# Mutating a nanobody against a SWIM-type domain-containing protein

The target is a SWIM-type domain-containing protein from *Frigoriglobus tundricola*.

Target sequence: MSATFTGVLPARKSSKHSAIQWRPVTDDTHVAGVLTIHTDRASVAYTVSEFPTDWPGRGFLLAKETAGTEPESERYSVFCAAAGPWGDTCDCKGFTYKATCKHVDAVRALVGNAWL

Starting nanobody, numbered sequentially: QVQLQESGGGLVMTGGSLRLSCAVSGRVSSNLNMAWFRQAPGKEREFVSGMRWDGGSTYSADSVKDRFTISRDKTKNTVYLQMNSLKPEDTAVYYCAAYELRRDRLTDTPYLRGYWGQGTQVTVSS

In silico complex, binder last:
């Protein structure tokens, strides 16, 4: 039976409080676990995998889970810079526009808690 | 595919100012992250200041945030580091750096592409 970890992300000017749930997966060599992000609009689950980087830091791929059998194209890549959170980046529209997003905040929280 | 070349280093007295330049050439995308790092003799390379190429927020290390300012001029494809109130502890080789999060168009596989300049020496005399 897998453990589930929970946390709360800080509020940002453009978003309400967010909560996360993390369920690590140990029986899959490609997937590190399932991250669920709860916002005031929705709860969205992502499978999380790590990809190698040539730059100091860690890269993660968040693949949005769907109810249907067909894969969705909504996948977001997150980079957590070793130099500190200022260097974090995500390829989602929110980060592209605002330089912050729930995906970076959530993954940075997972890394900071050593759950990743 | 992106090349970075620093200039503007040199010898300066304590309390002085210096502006470093980083010429950016090659294929430059809007999501490129730009940064300055520095490395003093016998120390690890450390972050100084950063910004996205397309603009927006800038970030600086606490030790320099009230003295150093990063900026860029898109028409000259150049990133700058304005260094004011320089101290002997600012003596280091300063590196322009860039990185971007990319996806392989054929496989949709993410990767990170990073670039470093050759470095320019800044020496602050007491």
């Amino acid at each position: 039976m897998s453990a589930t970890f929970t946390g709360v992300l800080p509020a940002r000017k453009s978003s309400k409080h967010s909560a996360i749930q993390w369920r690590p997966v140990t029986d899959d060599t490609h997937v590190a676990g399932v991250l669920t992000i709860h916002t005031d609009r929705a709860s969205v689950a992502y499978t999380v995998s790590e990809f190698p980087t040539d730059w100091p830091g860690r890269g993660f791929l968040l693949a949005k889970e769907t109810a249907g059998t067909e894969p969705e194209s909504e996948r977001y890549s997150v980079f957590c810079a070793a130099a500190g959170p200022w260097g974090d980046t995500c390829d989602c529209k929110g980060f592209t526009y605002k330089a912050t997003c729930k995906h970076v905040d959530a993954v940075r929280a997972l890394v900071g808690n050593a759950w990743l | 595919q992106v090349q970075l070349q620093e200039s503007g280093g040199g010898l300066v007295m304590t309390g002085g100012s210096l502006r470093l330049s980083c010429a950016v050439s090659g294929r430059v995308s809007s999501n490129l992250n730009m940064a300055w790092f520095r490395q003093a003799p016998g120390k690890e390379r450390e972050f100084v200041s950063g910004m996205r190429w397309d603009g927006g927020s800038t970030y600086s290390a606490d030790s320099v945030k009230d003295r150093f300012t990063i900026s860029r001029d898109k028409t000259k494809n150049t990133v700058y580091l304005q260094m004011n109130s320089l101290k002997p502890e600012d003596t280091a080789v300063y590196y322009c750096a860039a990185y971007e999060l990319r996806r392989d168009r054929l496989t949709d596989t993410p990767y990170l592409r990073g670039y470093w300049g050759q470095g320019t020496q800044v020496t602050v005399s007491s």

All structures here are predicted, and the binding outcomes are computed from them rather than measured.

## Trial 1: A98->R/Y111->D/G114->M

The CDR3 mutations A98->R/Y111->D/G114->M are predicted to weaken binding greatly. In the starting baseline, binder A98 and G114 graze target W55, and binder Y111 grazes target F51. The mutant has no reliable placement, so its contacts are unknown. Long side chains may crowd W55, but no single mutation can be blamed.

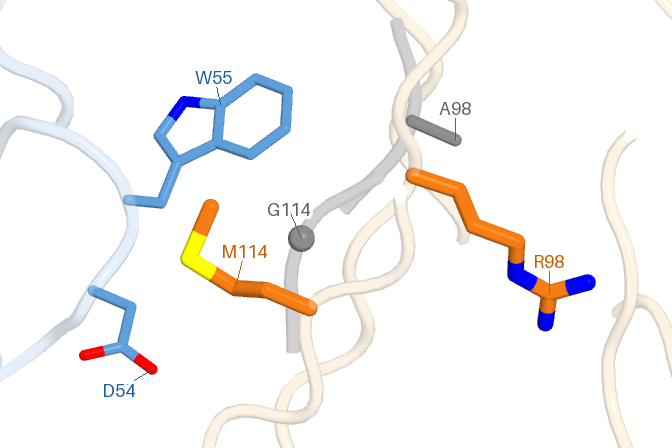
G114->M and A98->R near target D54 and W55, with old side chains gray, new ones orange and target residues blue. Dashes in these pictures mark polar contacts in a single prediction; the text counts only contacts that most of the models share.

## Trial 2: N31->T

N31->T in CDR1 comes out level in the prediction and is not kept. Neither side chain makes a steady target contact, which fits the outcome. Elsewhere, binder R103 stops packing against target R75 at no evident cost.

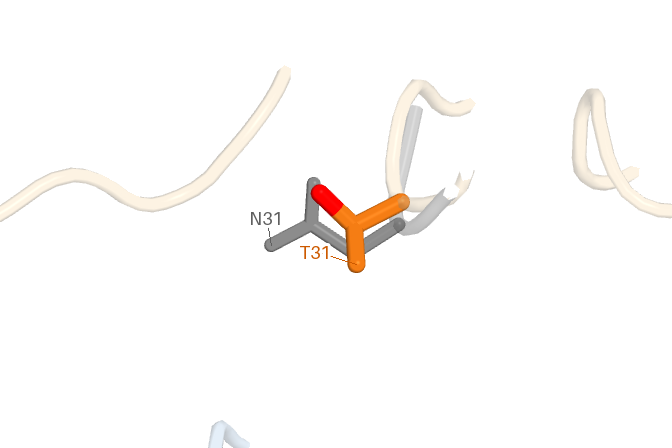
N31->T, with no target residue close enough to draw.

## Trial 3: Y59->R/A97->Q/G114->P

With Y59->R/A97->Q/G114->P, the nanobody is predicted to bind worse. In the baseline, its CDR2 residue Y59 rests against target W86, while in CDR3, A97 packs against target W55 and G114 brushes it. The mutant cannot be placed with confidence. Contacts with both tryptophans may suffer, though the mutations' effects cannot be separated.

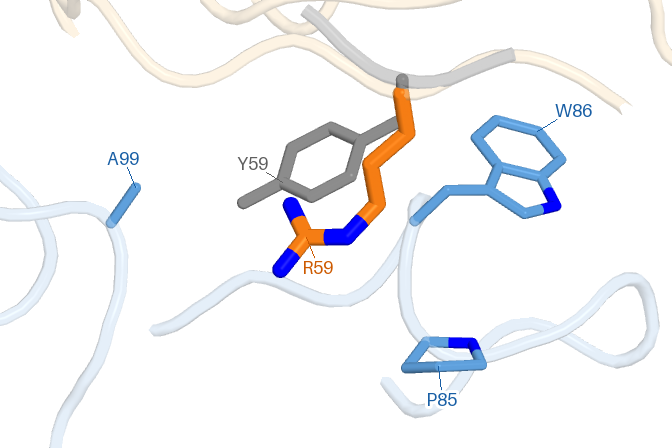
Y59->R near target P85, W86 and A99.

## Trial 4: G55->I

G55->I in CDR2 is predicted to strengthen binding and enters the baseline. The glycine has no steady target contact, whereas isoleucine just reaches target A99. Binder R52 also gains packing against target F95. The benefit may come from added nonpolar surface or from a less flexible loop that positions R52 better.

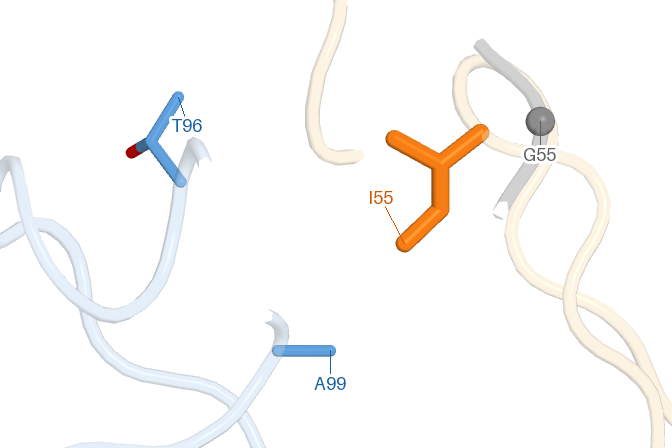
G55->I near target T96 and A99.

## Trial 5: N33->I/Y99->H/Y111->S

The combination N33->I/Y99->H/Y111->S comes out ahead in the prediction, and all three mutations are carried forward. In CDR1, position 33 trades a hydrogen bond to target T89 for packing against target W86 and G87.

In CDR3, H99 preserves the tyrosine's packing against target W55 and F79 and its hydrogen bond to the G87 backbone. It adds a hydrogen bond to W55 and packing against G87, suggesting that a smaller polar ring suits this spot. Binder S111, like Y111, only skims target F51. Elsewhere, binder R52 gains contact with target A99, and binder D108 gains a backbone hydrogen bond to target R75. The credit belongs to the combination.

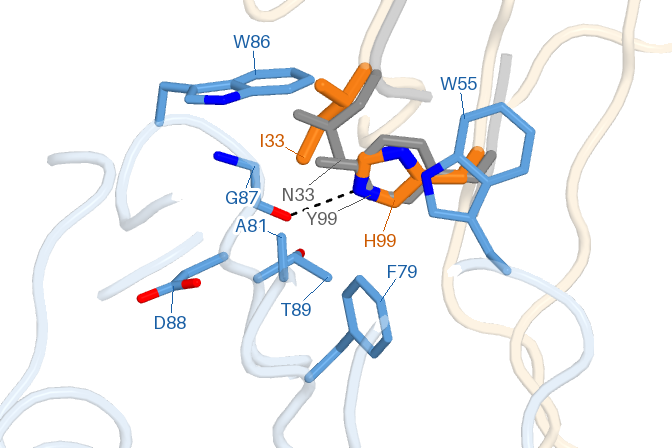
Y99->H and N33->I among target W55, F79, W86, G87 and T89.

## Trial 6: R113->K

R113->K in CDR3 is predicted to be harmless but brings no gain, so the baseline stands. The positive charge is conserved, and neither residue steadily contacts the target. The backbone hydrogen bond from binder D108 to target R75 disappears, apparently with little consequence.

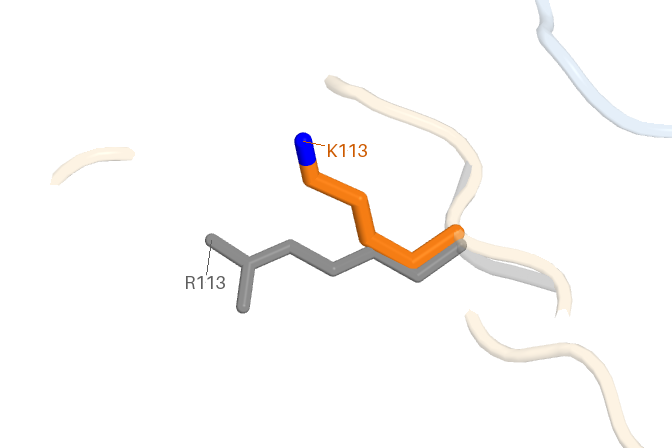
R113->K, with no target residue near enough to show.

## Trial 7: N31->D/G50->K/Y59->P

By the model, N31->D/G50->K/Y59->P makes the nanobody far less likely to bind. In the baseline, N31 in CDR1 lightly touches target T96, while G50 and Y59 in CDR2 respectively graze and pack against target W86. No dependable complex emerges for the mutant. Crowding by lysine and loss of the tyrosine ring beside W86 are both plausible causes.

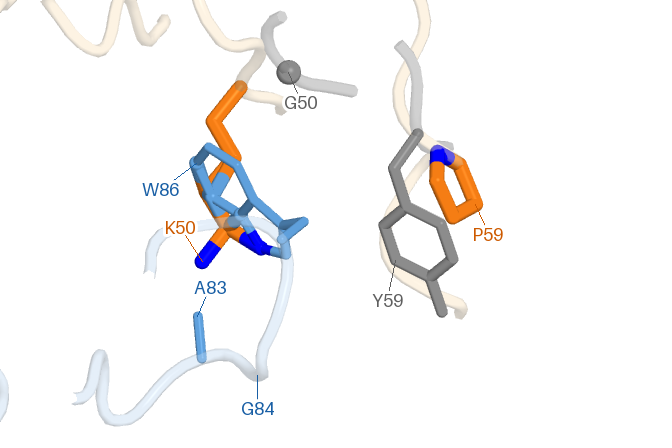
G50->K and Y59->P near target A83, G84 and W86.

## Trial 8: G114->A

G114->A in CDR3 falls far behind the baseline in the prediction. Alanine brushes target W55 just as glycine does, but other contacts shift. Binder H99 loses its hydrogen bond to W55, and binder I33 and R52 lose packing against target G87 and A99, respectively, although binder A35 gains contact with W55. That one methyl group does so much suggests the loop needs glycine's small size or backbone freedom.

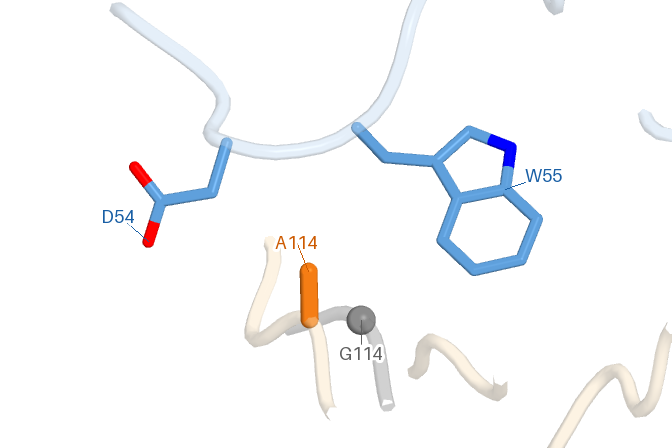
G114->A beside target D54 and W55.

## Trial 9: Y115->I

The CDR3 mutation Y115->I is predicted to be very harmful. Tyrosine makes only glancing contact with target W55, and isoleucine has no steady contact. Binder I33, R52 and H99 lose the same interactions as in trial 8, while binder L101 gains packing against target F51. The tyrosine may therefore matter mainly by supporting the shape of CDR3.

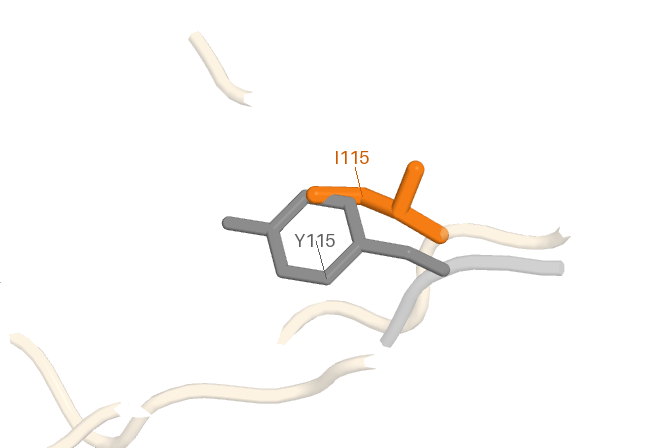
Y115->I, with no target residue within drawing range.

## Trial 10: R52->L

R52->L in CDR2 is predicted to weaken binding. In this baseline, arginine hydrogen-bonds to the backbone of target W86 and D88 and packs against A99. Leucine packs against target F95 and A99, and binder I55 gains contact with target K98. A leucine side chain cannot donate hydrogen bonds, and the extra packing apparently fails to compensate.

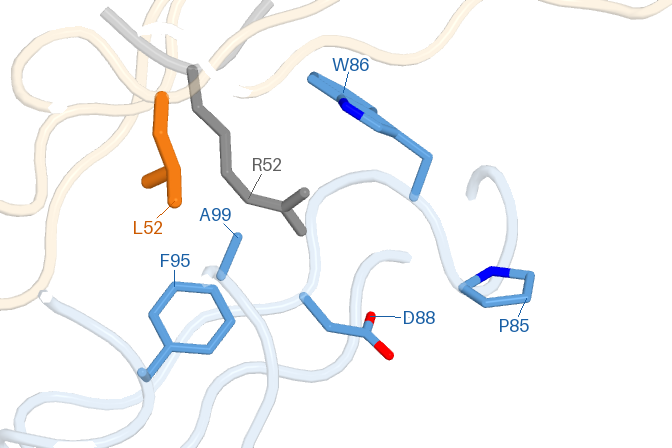
R52->L among target W86, D88, F95 and A99.

## Trial 11: I55->K/S111->T/L112->Y

A nanobody carrying I55->K/S111->T/L112->Y is predicted to bind much worse. In CDR2, K55 keeps faint contacts with target T96 and Y97 but not A99. In CDR3, T111 loses a light touch on target F51. Binder L112 packs against target T53, W55 and F79, whereas Y112 exchanges F79 for F51 and hydrogen-bonds to target D54 and the W55 backbone.

Binder I33 and A35 gain packing against W55, and binder F37 against target P56, but binder H99 loses both hydrogen bonds and its packing against target G87. The bulky tyrosine may shift the interface, although it is not tested alone. New contacts need to be weighed against those they displace.

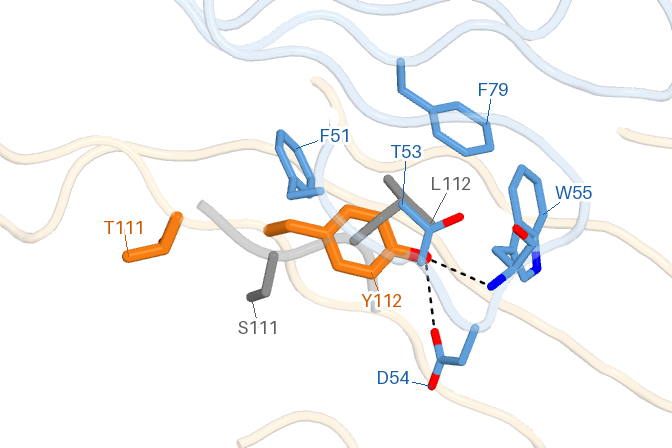
L112->Y and S111->T near target F51, T53, D54, W55 and F79.

## Trial 12: D108->G

Predicted binding is about the same after D108->G in CDR3, so D108 stays. The aspartate residue engages target R75 through a salt bridge, packing and a backbone hydrogen bond, while glycine hardly reaches it. This charge pair seems to add little, perhaps because water competes for both partners.

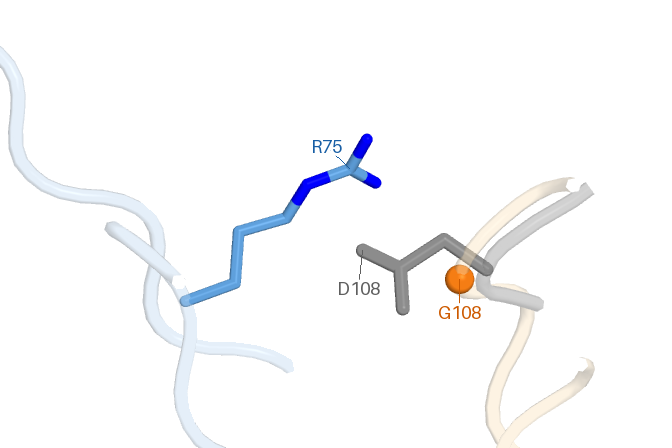
D108->G beside target R75.

## Trial 13: N31->T

On the current baseline, N31->T is predicted to be helpful and is kept. In CDR1, N31 only grazes target T96, whereas T31 packs against target T89 and D91 and makes a backbone hydrogen bond to T89. Binder I33 loses its packing against target G87, and binder D108 its backbone hydrogen bond to target R75.

The same mutation is neutral in trial 2. The mutations adopted since may position CDR1 so that threonine can reach the target, which shows why a neutral mutation can be worth retesting.

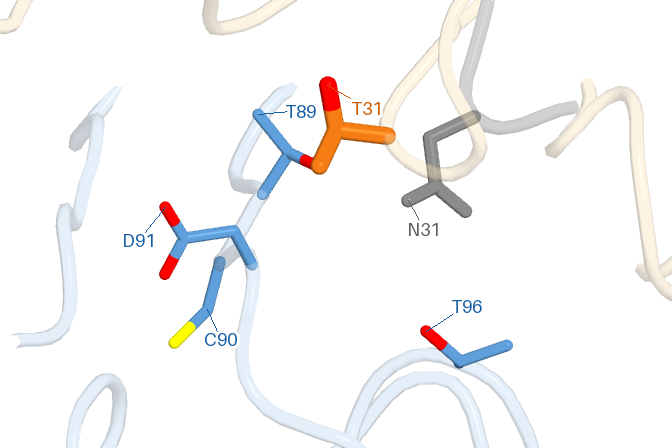
N31->T near target T89, C90, D91 and T96.

## Trial 14: L112->P

L112->P in CDR3 comes out far behind in the prediction. Leucine lies against target T53, W55 and F79, and the proline variant has no trustworthy placement. Proline probably both shortens the reach into this largely nonpolar patch and constrains the loop's backbone.

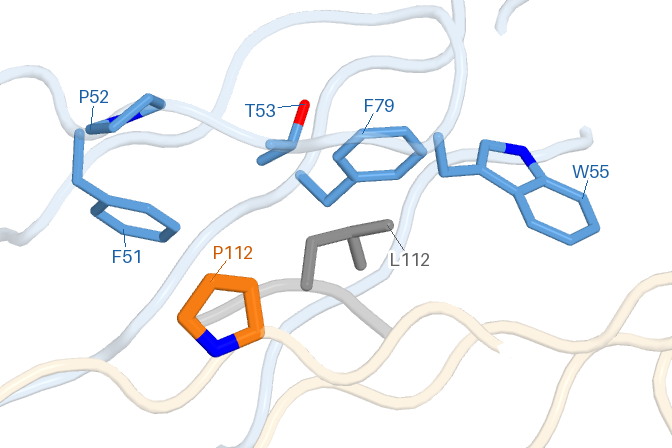
L112->P among target F51, T53, W55 and F79.

## Trial 15: G114->D

G114->D makes binding much less likely, by the model. This CDR3 glycine sits at the edge of target W55, and the mutant's position on the target is uncertain. Since uncharged alanine also fares badly here, losing glycine is a likelier explanation than charge alone.

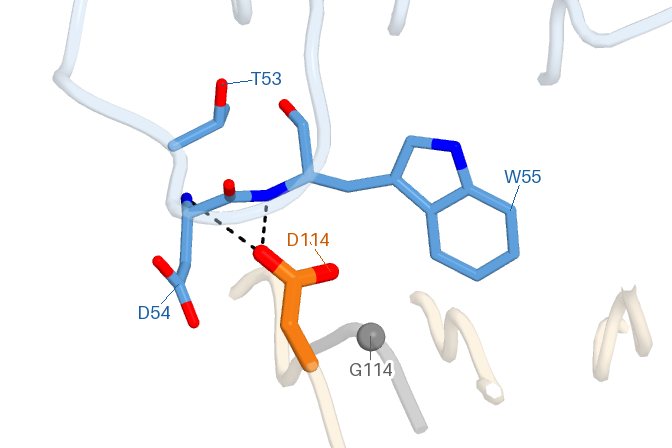
G114->D near target T53, D54 and W55.

## Trial 16: Y59->W/L101->N/L112->I

Together, Y59->W/L101->N/L112->I are predicted to weaken binding sharply. In CDR2, W59 preserves packing against target W86. In CDR3, N101 keeps leucine's contacts with target S77, T89 and C90 and adds hydrogen bonds to S77 and T89. Binder I112 retains target T53 and F79 and gains F51 and S77, but loses W55.

Binder T31 also loses its hydrogen bond to T89 and its packing against target D91, and binder R52 no longer packs against target A99. These losses, or the cost of burying a polar amide, may outweigh the new bonds.

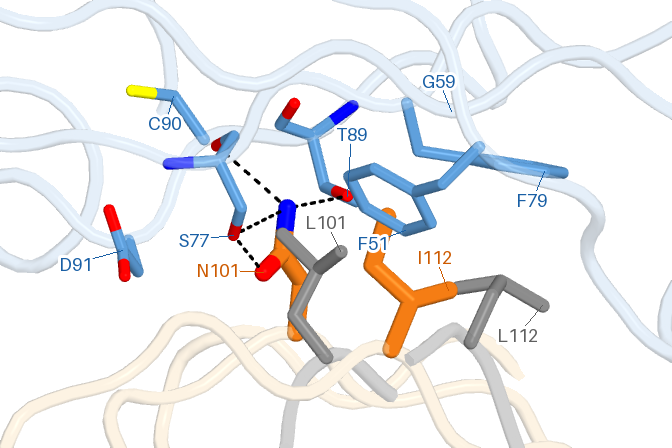
L101->N and L112->I near target F51, S77, F79, T89 and C90.

## What this target wants from a binder

The best design carries N31->T/N33->I/G55->I/Y99->H/Y111->S. It is predicted to bind far better than the start, with a confidently modelled interface.

Final sequence: QVQLQESGGGLVMTGGSLRLSCAVSGRVSSTLIMAWFRQAPGKEREFVSGMRWDIGSTYSADSVKDRFTISRDKTKNTVYLQMNSLKPEDTAVYYCAAHELRRDRLTDTPSLRGYWGQGTQVTVSS

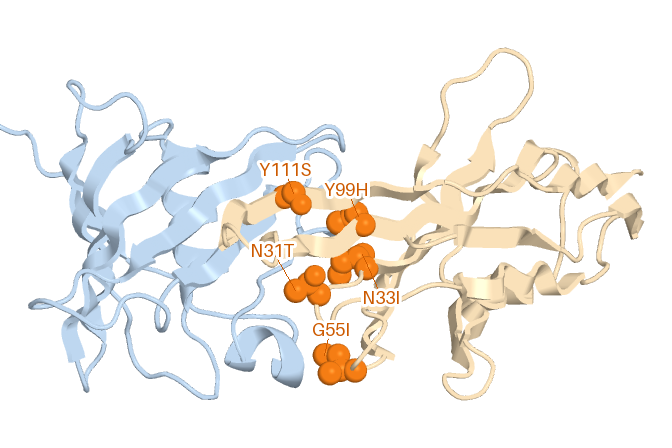
The final complex, with the target pale blue, the binder pale orange and side chains that differ from the start as orange spheres.

The predictions favor nonpolar and aromatic cover for two target tryptophans. Binder I33, A35, F37, F47 and Y59 surround W86, while binder A97, H99, L112 and W116 meet W55. Leucine is preferred at 112, where it also reaches target T53 and F79. Histidine at 99 combines packing with hydrogen bonding, though its advantage is seen only together with I33 and S111.

Around this core, the predictions favor binder T31 against target T89 and D91, a hydrogen-bonding arginine at 52, which meets T89 in the final model, and isoleucine at 55 against target Y97 and A99. Binder L101 and P110 supply further nonpolar packing, and binder R103 forms a salt bridge with target D91, but none of these three is tested alone. Binder positions 108 and 113 tolerate the substitutions tried.

The predictions disfavor replacing binder G114 or changing Y115 to isoleucine, even though both residues make little target contact. They also disfavor proline at 112 and leucine at 52. Extra hydrogen bonds are no guarantee of a predicted gain when existing contacts around target W55, G87 and T89 are lost along the way.